The target was a NifU C-terminal domain-containing protein, from a family involved in iron-sulfur cluster assembly. Its site was a mostly helical surface, mixing nonpolar patches with charged side chains.

Target sequence: MKERVQEVLDRIRPALQADGGDVELVDIEGGVVKVRLVGACAGCPMSQLTLTNGVERVLKEQIPEVDRVEAV

The binder was an antibody Fv, which started as: VH: QVQLVQSGAEVKKPGASVKVSCKASGYTYTDYDINWMRQAPGQGLEWMGWIYIRSGRTTYADKFQGRVTFTLDTSISTAYMELSRLRSDDTAVYYCARDDKPLDVGELRYWGQGTLVTVSS VL: DVVMTQSPLSLPVTLGQPASISCRSSQSPLDSDGNIYRHWYLQKPGQSPQLLIYLESLRASGVPDRFSGSGSGTDFTLKISRVEAEDVGVYYCMQYVGGITTFGQGTKLEIK

Modelled complex:
Amino acid sequence: MKERVQEVLDRIRPALQADGGDVELVDIEGGVVKVRLVGACAGCPMSQLTLTNGVERVLKEQIPEVDRVEAV
Amino acid sequence: QVQLVQSGAEVKKPGASVKVSCKASGYTYTDYDINWMRQAPGQGLEWMGWIYIRSGRTTYADKFQGRVTFTLDTSISTAYMELSRLRSDDTAVYYCARDDKPLDVGELRYWGQGTLVTVSS
Amino acid sequence: DVVMTQSPLSLPVTLGQPASISCRSSQSPLDSDGNIYRHWYLQKPGQSPQLLIYLESLRASGVPDRFSGSGSGTDFTLKISRVEAEDVGVYYCMQYVGGITTFGQGTKLEIK
Repeated sequence: MKERVQEVLDRIRPALQADGGDVELVDIEGGVVKVRLVGACAGCPMSQLTLTNGVERVLKEQIPEVDRVEAV
Repeated sequence: QVQLVQSGAEVKKPGASVKVSCKASGYTYTDYDINWMRQAPGQGLEWMGWIYIRSGRTTYADKFQGRVTFTLDTSISTAYMELSRLRSDDTAVYYCARDDKPLDVGELRYWGQGTLVTVSS
Repeated sequence: DVVMTQSPLSLPVTLGQPASISCRSSQSPLDSDGNIYRHWYLQKPGQSPQLLIYLESLRASGVPDRFSGSGSGTDFTLKISRVEAEDVGVYYCMQYVGGITTFGQGTKLEIK
């Protein structure tokens, strides 16, 4: 599962990097994927919760075993 | 559930204006942006522009610059598109769609049902 | 201005056979100041468009795995490995770059 999660994250990372941010995979416990939002994404004026939900939407859509995503 | 519900069909004369509403529900309205498209009968989709909900900043496609205005009423989670100086070739179905800004990749996942605007003499 | 050229514009297909739709952008990645994002939509008769494939290759929820997308340079392609009756409609490619959205002309897929 870790390899699949990383593959999907890598498809959305260019969009985050274009805005001066990034996303890092920190850990997977059961169906919970823990990520770190980096750079401008960590301090952007947009809701960090909304951004985490966007990452979660993509991961859950592509990987049925994912229950939720948490930002650490 | 994310929903975008548009106002009903309109019939207008050339030279008039039309204002189409798009009411959003099921999400935090200020976290996403609204795009406007139209589709003339038997024709393809045409992008008209977008409005950034948090600031009211707009981008209009060149074809519509000077005739289209996007506005907001955030108190009721509603976006508006107004097209002025209508011509018969403005007859189309007009759509709003949510831009998924957290990833800023421009995908339009949630669309309104469309609003038919008929411009006839 | 970016022009999206979609091919073919009309696609009659026998049930169960494969189908392929291509889209070419007039804007080269080398000429862009930013990332170029590409998506596919299906508009079934009498309905609003629906997202089919995003970021060239990711399927939206509920989209069967017989749909796949790929891209290289200015070109990107939607493939249907085995066409079914429910696939009838108009397919649009779309490009997003620098806050600007451009749709292709559409490909009408019909069962012959």

One stretch of the site included V8, R11, I12, P14, A15 and D19, and another included T50, G54, R57, V58, E61 and Q62. Below, binder residues are marked VH or VL and numbered sequentially along each chain, while unmarked residues belong to the target. All structures and binding effects came from computation, not measurement.

## Step 1: VL L58F

With VL L58F, predicted binding went up. The leucine in CDR-L2 had rested against R11 and Q62. Phenylalanine kept both and also reached V8 and V58, suggesting that its larger ring filled a nonpolar patch more completely. This became the running best.

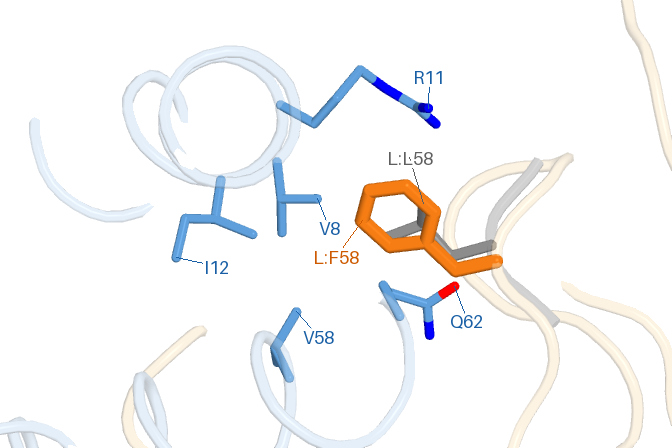
VL L58F beside V8, R11, V58 and Q62, with the old side chain gray, the new one orange and target residues blue. Here and below, any dashes link polar atoms that lie close in one sampled model; the discussion ignores those that don't recur across predictions.

## Step 2: VL N35P + VL E56D

VL N35P + VL E56D stabilized the modelled complex. In CDR-L1, asparagine had only grazed P14, whereas the nonpolar proline ring settled against P14 and A18. The aspartate in CDR-L2 brushed R11, where glutamate had made no lasting contact. Either replacement could have helped, and both were carried forward.

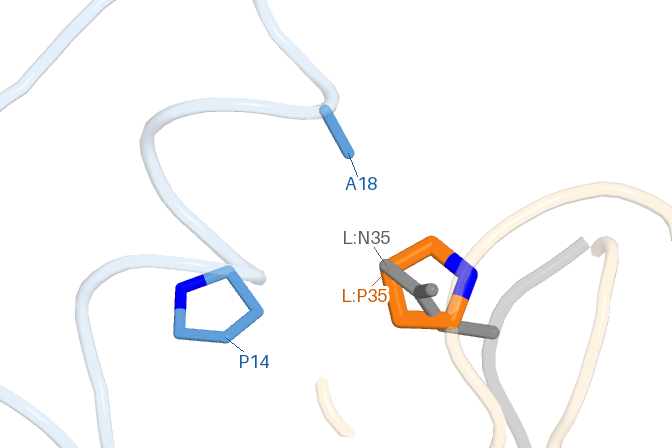
VL N35P beside P14 and A18.

## Step 3: VH E107D + VL Y54R

Predicted binding with VH E107D + VL Y54R worsened sharply, and no reliable pose emerged. VH E107 in CDR-H3 had formed a salt bridge with R57, while the framework residue VL Y54 had lain against V58 and hydrogen-bonded to E61 and Q62. Shortening the acid or trading the ring for a positive charge could have disrupted that network.

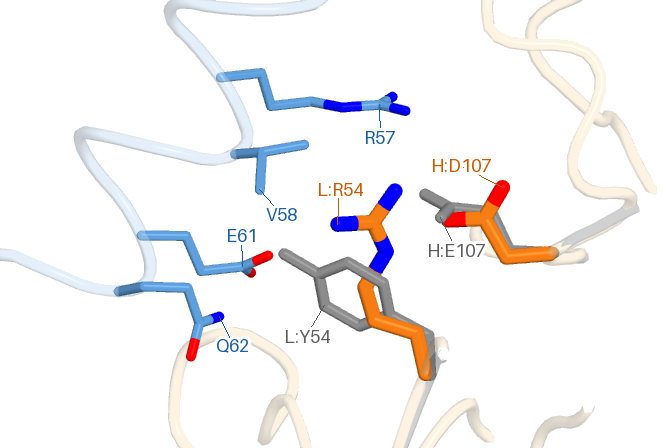
VH E107D + VL Y54R laid onto the earlier pose, near R57, V58, E61 and Q62.

## Step 4: VL P35I + VL F58K

With VL P35I + VL F58K, computed binding fell steeply. The binder could not be placed with confidence, so its new contacts were unknown. Lysine plausibly suited V8 and V58 poorly, though branched isoleucine may also have fitted badly against P14 and A18.

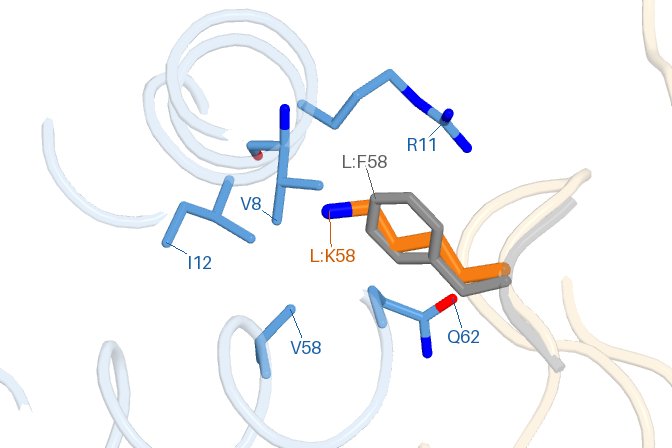
VL F58K laid onto the earlier pose, near V8, R11, V58 and Q62.

## Step 5: VL Y37M + VL S61K

VL Y37M + VL S61K was predicted to destabilize the complex. Methionine in CDR-L1 touched P14 and A15 but lacked tyrosine's hydrogen bond to the A15 backbone. Lysine in CDR-L2 kept the backbone hydrogen bond to E61 but lost the one made by serine's side chain. Either loss may have mattered.

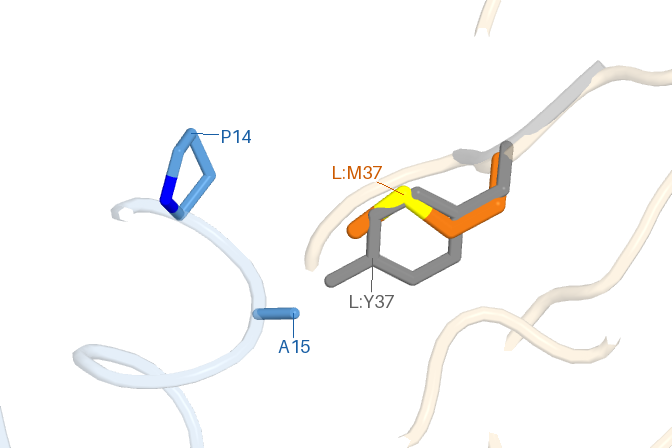
VL Y37M beside P14 and A15.

## Step 6: VL L30E + VL P35N

Modelled binding with VL L30E + VL P35N held about level. Neither residue at VL position 30 engaged the target. The restored asparagine exchanged proline's contacts with P14 and A18 for a hydrogen bond to the P14 backbone, possibly an even trade. The running best stayed as it was.

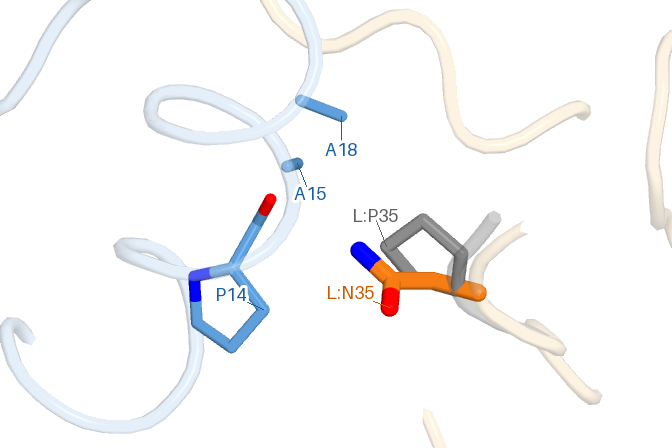
VL P35N beside P14, A15 and A18.

## Step 7: VH R109E

VH R109E sent predicted binding down. This CDR-H3 arginine had formed a salt bridge with E61 while lying against the like-charged R57. Glutamate reversed the arrangement, pairing with R57 but sitting close to E61, and VL S61 lost a hydrogen bond to E61. The charge swap apparently just moved the repulsion while sacrificing arginine's packing.

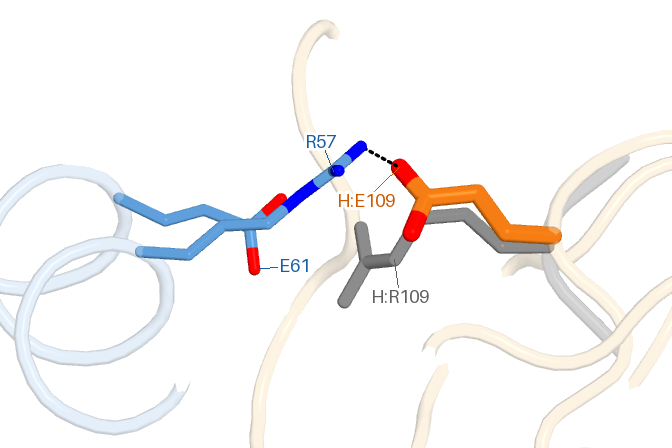
VH R109E beside R57 and E61.

## Step 8: VH L103N

The computed outcome of VH L103N was a less stable complex. Leucine in CDR-H3 had nestled against L16 and G54. Asparagine touched I12 instead, and the salt bridge from VH E107 to R57 disappeared. A polar amide probably suited this nonpolar surface poorly, despite new contacts elsewhere with T50.

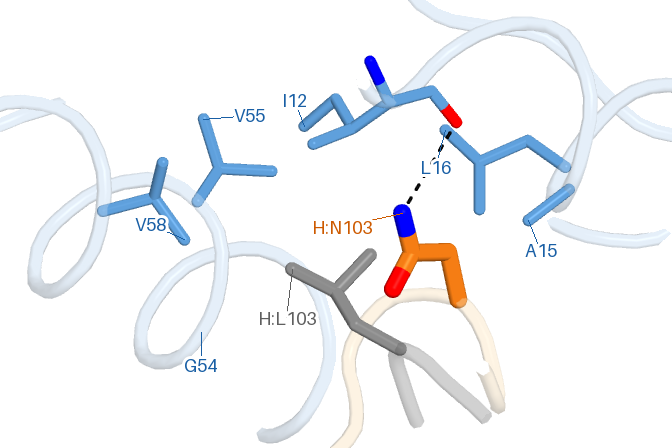
VH L103N among I12, L16, G54 and their neighbors.

## Step 9: VH P102L + VL S61K

Binding with VH P102L + VL S61K was predicted to hold roughly steady. Proline in CDR-H3 had touched T50 and L51, while leucine spread across T50, N53 and G54. Lysine only skimmed E61, giving up serine's hydrogen bonds. Gains and losses may have cancelled, and neither replacement was kept.

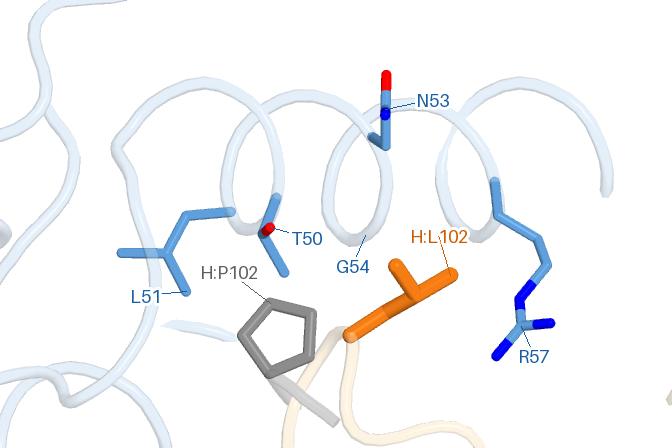
VH P102L beside T50, L51, N53 and G54.

## Step 10: VL Y54N + VL D56Y

With VL Y54N + VL D56Y, expected binding dropped a long way, leaving no dependable pose. Asparagine was probably too short to reproduce tyrosine's contacts with V58, E61 and Q62, although a bulky new ring near R11 could also have interfered.

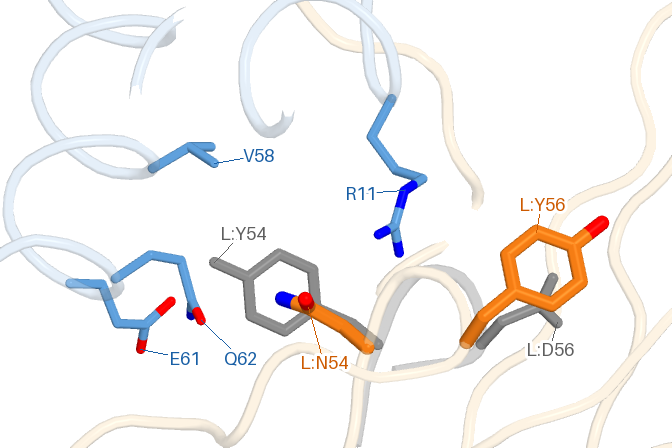
VL Y54N + VL D56Y with R11, V58, E61 and Q62.

## Step 11: VH R109T + VL F58M

VH R109T + VL F58M destabilized the modelled complex. Threonine made no lasting contact, giving up the salt bridge to E61. Methionine retained R11 and Q62 but missed V8 and V58, hinting that a nonpolar side chain also needed the shape to reach them. The two effects could not be separated.

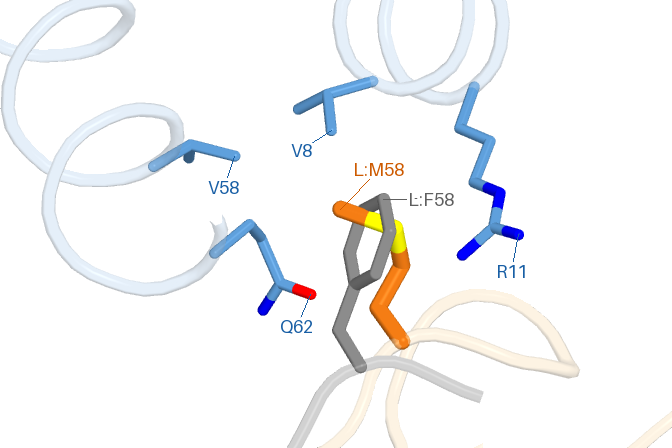
VL F58M beside V8, R11, V58 and Q62.

## Step 12: VH Y29D + VL F58Y

Computed binding with VH Y29D + VL F58Y worsened. VH position 29 in CDR-H1 had no persistent contact before or after. The new VL tyrosine touched R11 and Q62 but lost V8 and V58. Its hydroxyl may have been hard to bury there, though an indirect cost from the aspartate remained possible.

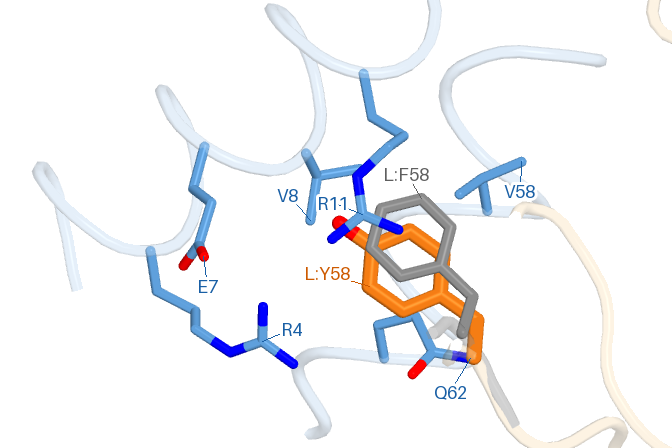
VL F58Y among V8, R11, V58, Q62 and their neighbors.

## Step 13: VH D31T + VL S57E

With VH D31T + VL S57E, predicted binding went down. Threonine in CDR-H1 lost a faint contact with T50. In CDR-L2, glutamate replaced serine's hydrogen bond to R11 with a salt bridge, and VL D56 paired with R11 too. However, VL F58 slipped off V58, so the added charge pairs may have come at the expense of packing.

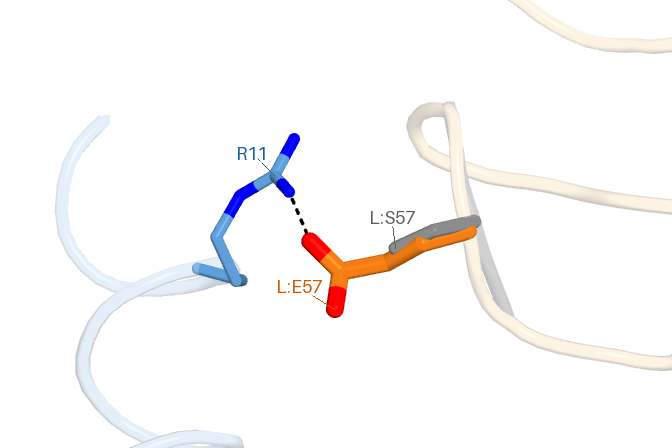
VL S57E beside R11.

## Step 14: VH Y29H + VH E107M

VH Y29H + VH E107M was predicted to destabilize the complex severely, and gave no trustworthy pose. VH Y29 had not steadily engaged the target, whereas VH E107 had paired with R57. Neutral methionine could not make that salt bridge, so it was the likelier cause, though it was never tested alone.

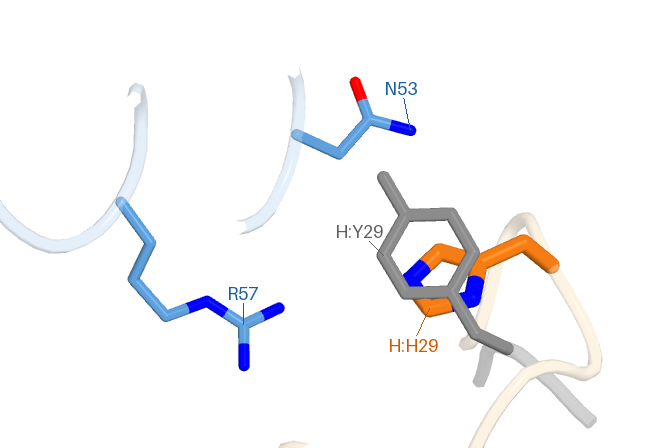
VH Y29H with N53 and R57.

## Step 15: VH D104N + VL Y37F

Modelled binding with VH D104N + VL Y37F improved. Phenylalanine gave up tyrosine's hydrogen bond to the A15 backbone but lay against both P14 and A15. In CDR-H3, aspartate had lacked a lasting contact, and asparagine just brushed D19. That aspartate had approached D19 in the starting design, so removing its charge may have eased an occasional repulsion. Both replacements entered the running best.

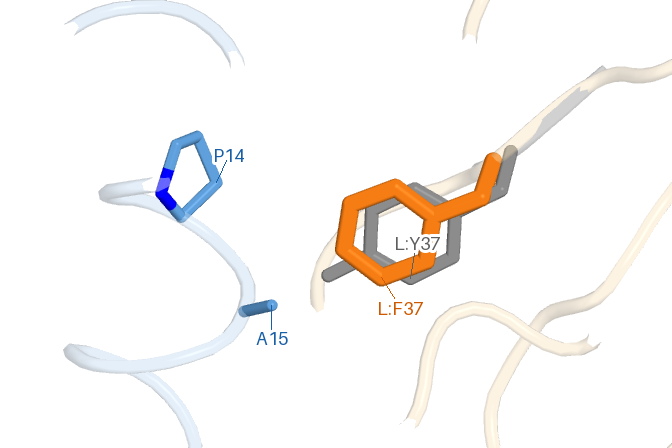
VL Y37F beside P14 and A15.

## Step 16: VH P102A + VH V105F

With VH P102A + VH V105F, predicted binding more or less stayed put. Alanine kept proline's contact with T50 but lost G54. Further along CDR-H3, valine had scarcely reached A15, while phenylalanine covered I12 and A15. The extra nonpolar contact may have offset the loss, and the pair was not kept.

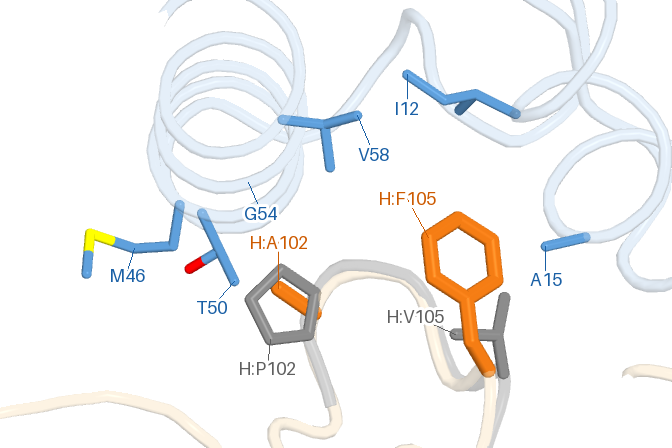
VH P102A + VH V105F near I12, A15, T50 and G54.

## Step 17: VH Y29S + VH P102A

VH Y29S + VH P102A made the computed complex less stable. In the running best, VH Y29 now leaned on T50, a contact the smaller serine did not maintain. Alanine again lost G54. Shrinking both side chains probably left this end of the site too thinly covered.

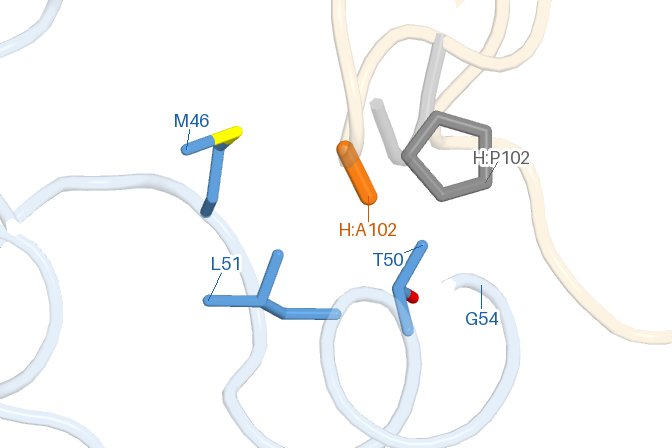
VH P102A beside M46, T50, L51 and G54.

## Step 18: VL F58L

Predicted binding with VL F58L worsened. Restoring leucine preserved contact with R11 and Q62 but gave up V8 and V58. This mirrored step 1 and supported the idea that the ring's value lay in reaching those valines.

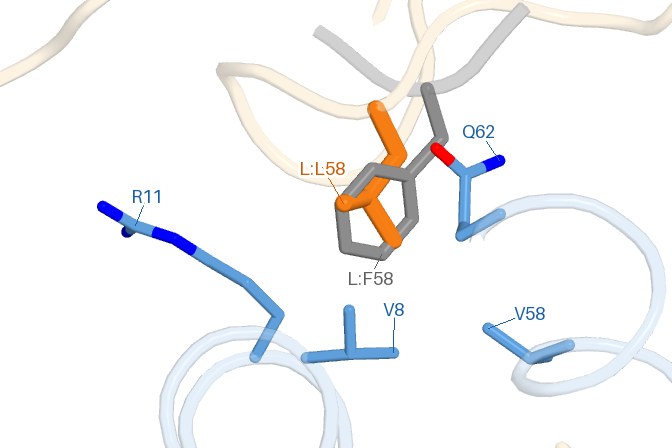
VL F58L beside V8, R11, V58 and Q62.

## The resulting design

The overall best came from step 15, combining VH D104N + VL N35P + VL Y37F + VL E56D + VL L58F. Its predicted binding was far better than the starting design's, and its interface was modelled with confidence.

Final sequence: VH: QVQLVQSGAEVKKPGASVKVSCKASGYTYTDYDINWMRQAPGQGLEWMGWIYIRSGRTTYADKFQGRVTFTLDTSISTAYMELSRLRSDDTAVYYCARDDKPLNVGELRYWGQGTLVTVSS VL: DVVMTQSPLSLPVTLGQPASISCRSSQSPLDSDGPIFRHWYLQKPGQSPQLLIYLDSFRASGVPDRFSGSGSGTDFTLKISRVEAEDVGVYYCMQYVGGITTFGQGTKLEIK

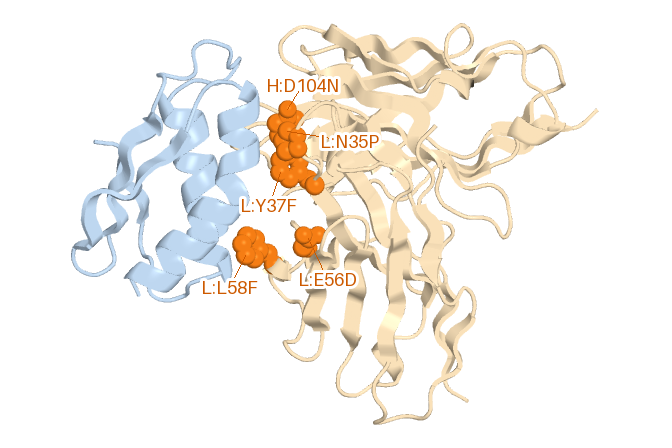
The final complex, with the target pale blue, the binder pale orange and side chains that differ from the start as orange spheres.

## What the target wanted

The predictions most clearly favored phenylalanine at VL 58 against V8 and V58, nonpolar leucine at VH 103 near I12 and G54, and arginine at VH 109 paired with E61. Each was tested by a single replacement.

Paired replacements gave less direct support for keeping VH E107, a long acid reaching R57, and VL Y54, a hydrogen-bonding ring beside E61 and Q62. Every pair that altered either was predicted to bind far worse. Nonpolar rings at VL 35 and VL 37 appeared to suit the surface around P14, and a neutral VH 104 the neighborhood of D19, while VH 102 seemed more tolerant.

The predictions argued against putting polar groups on the nonpolar patches, reversing the charge at VH 109, or gaining salt bridges to R11 at the cost of nearby packing.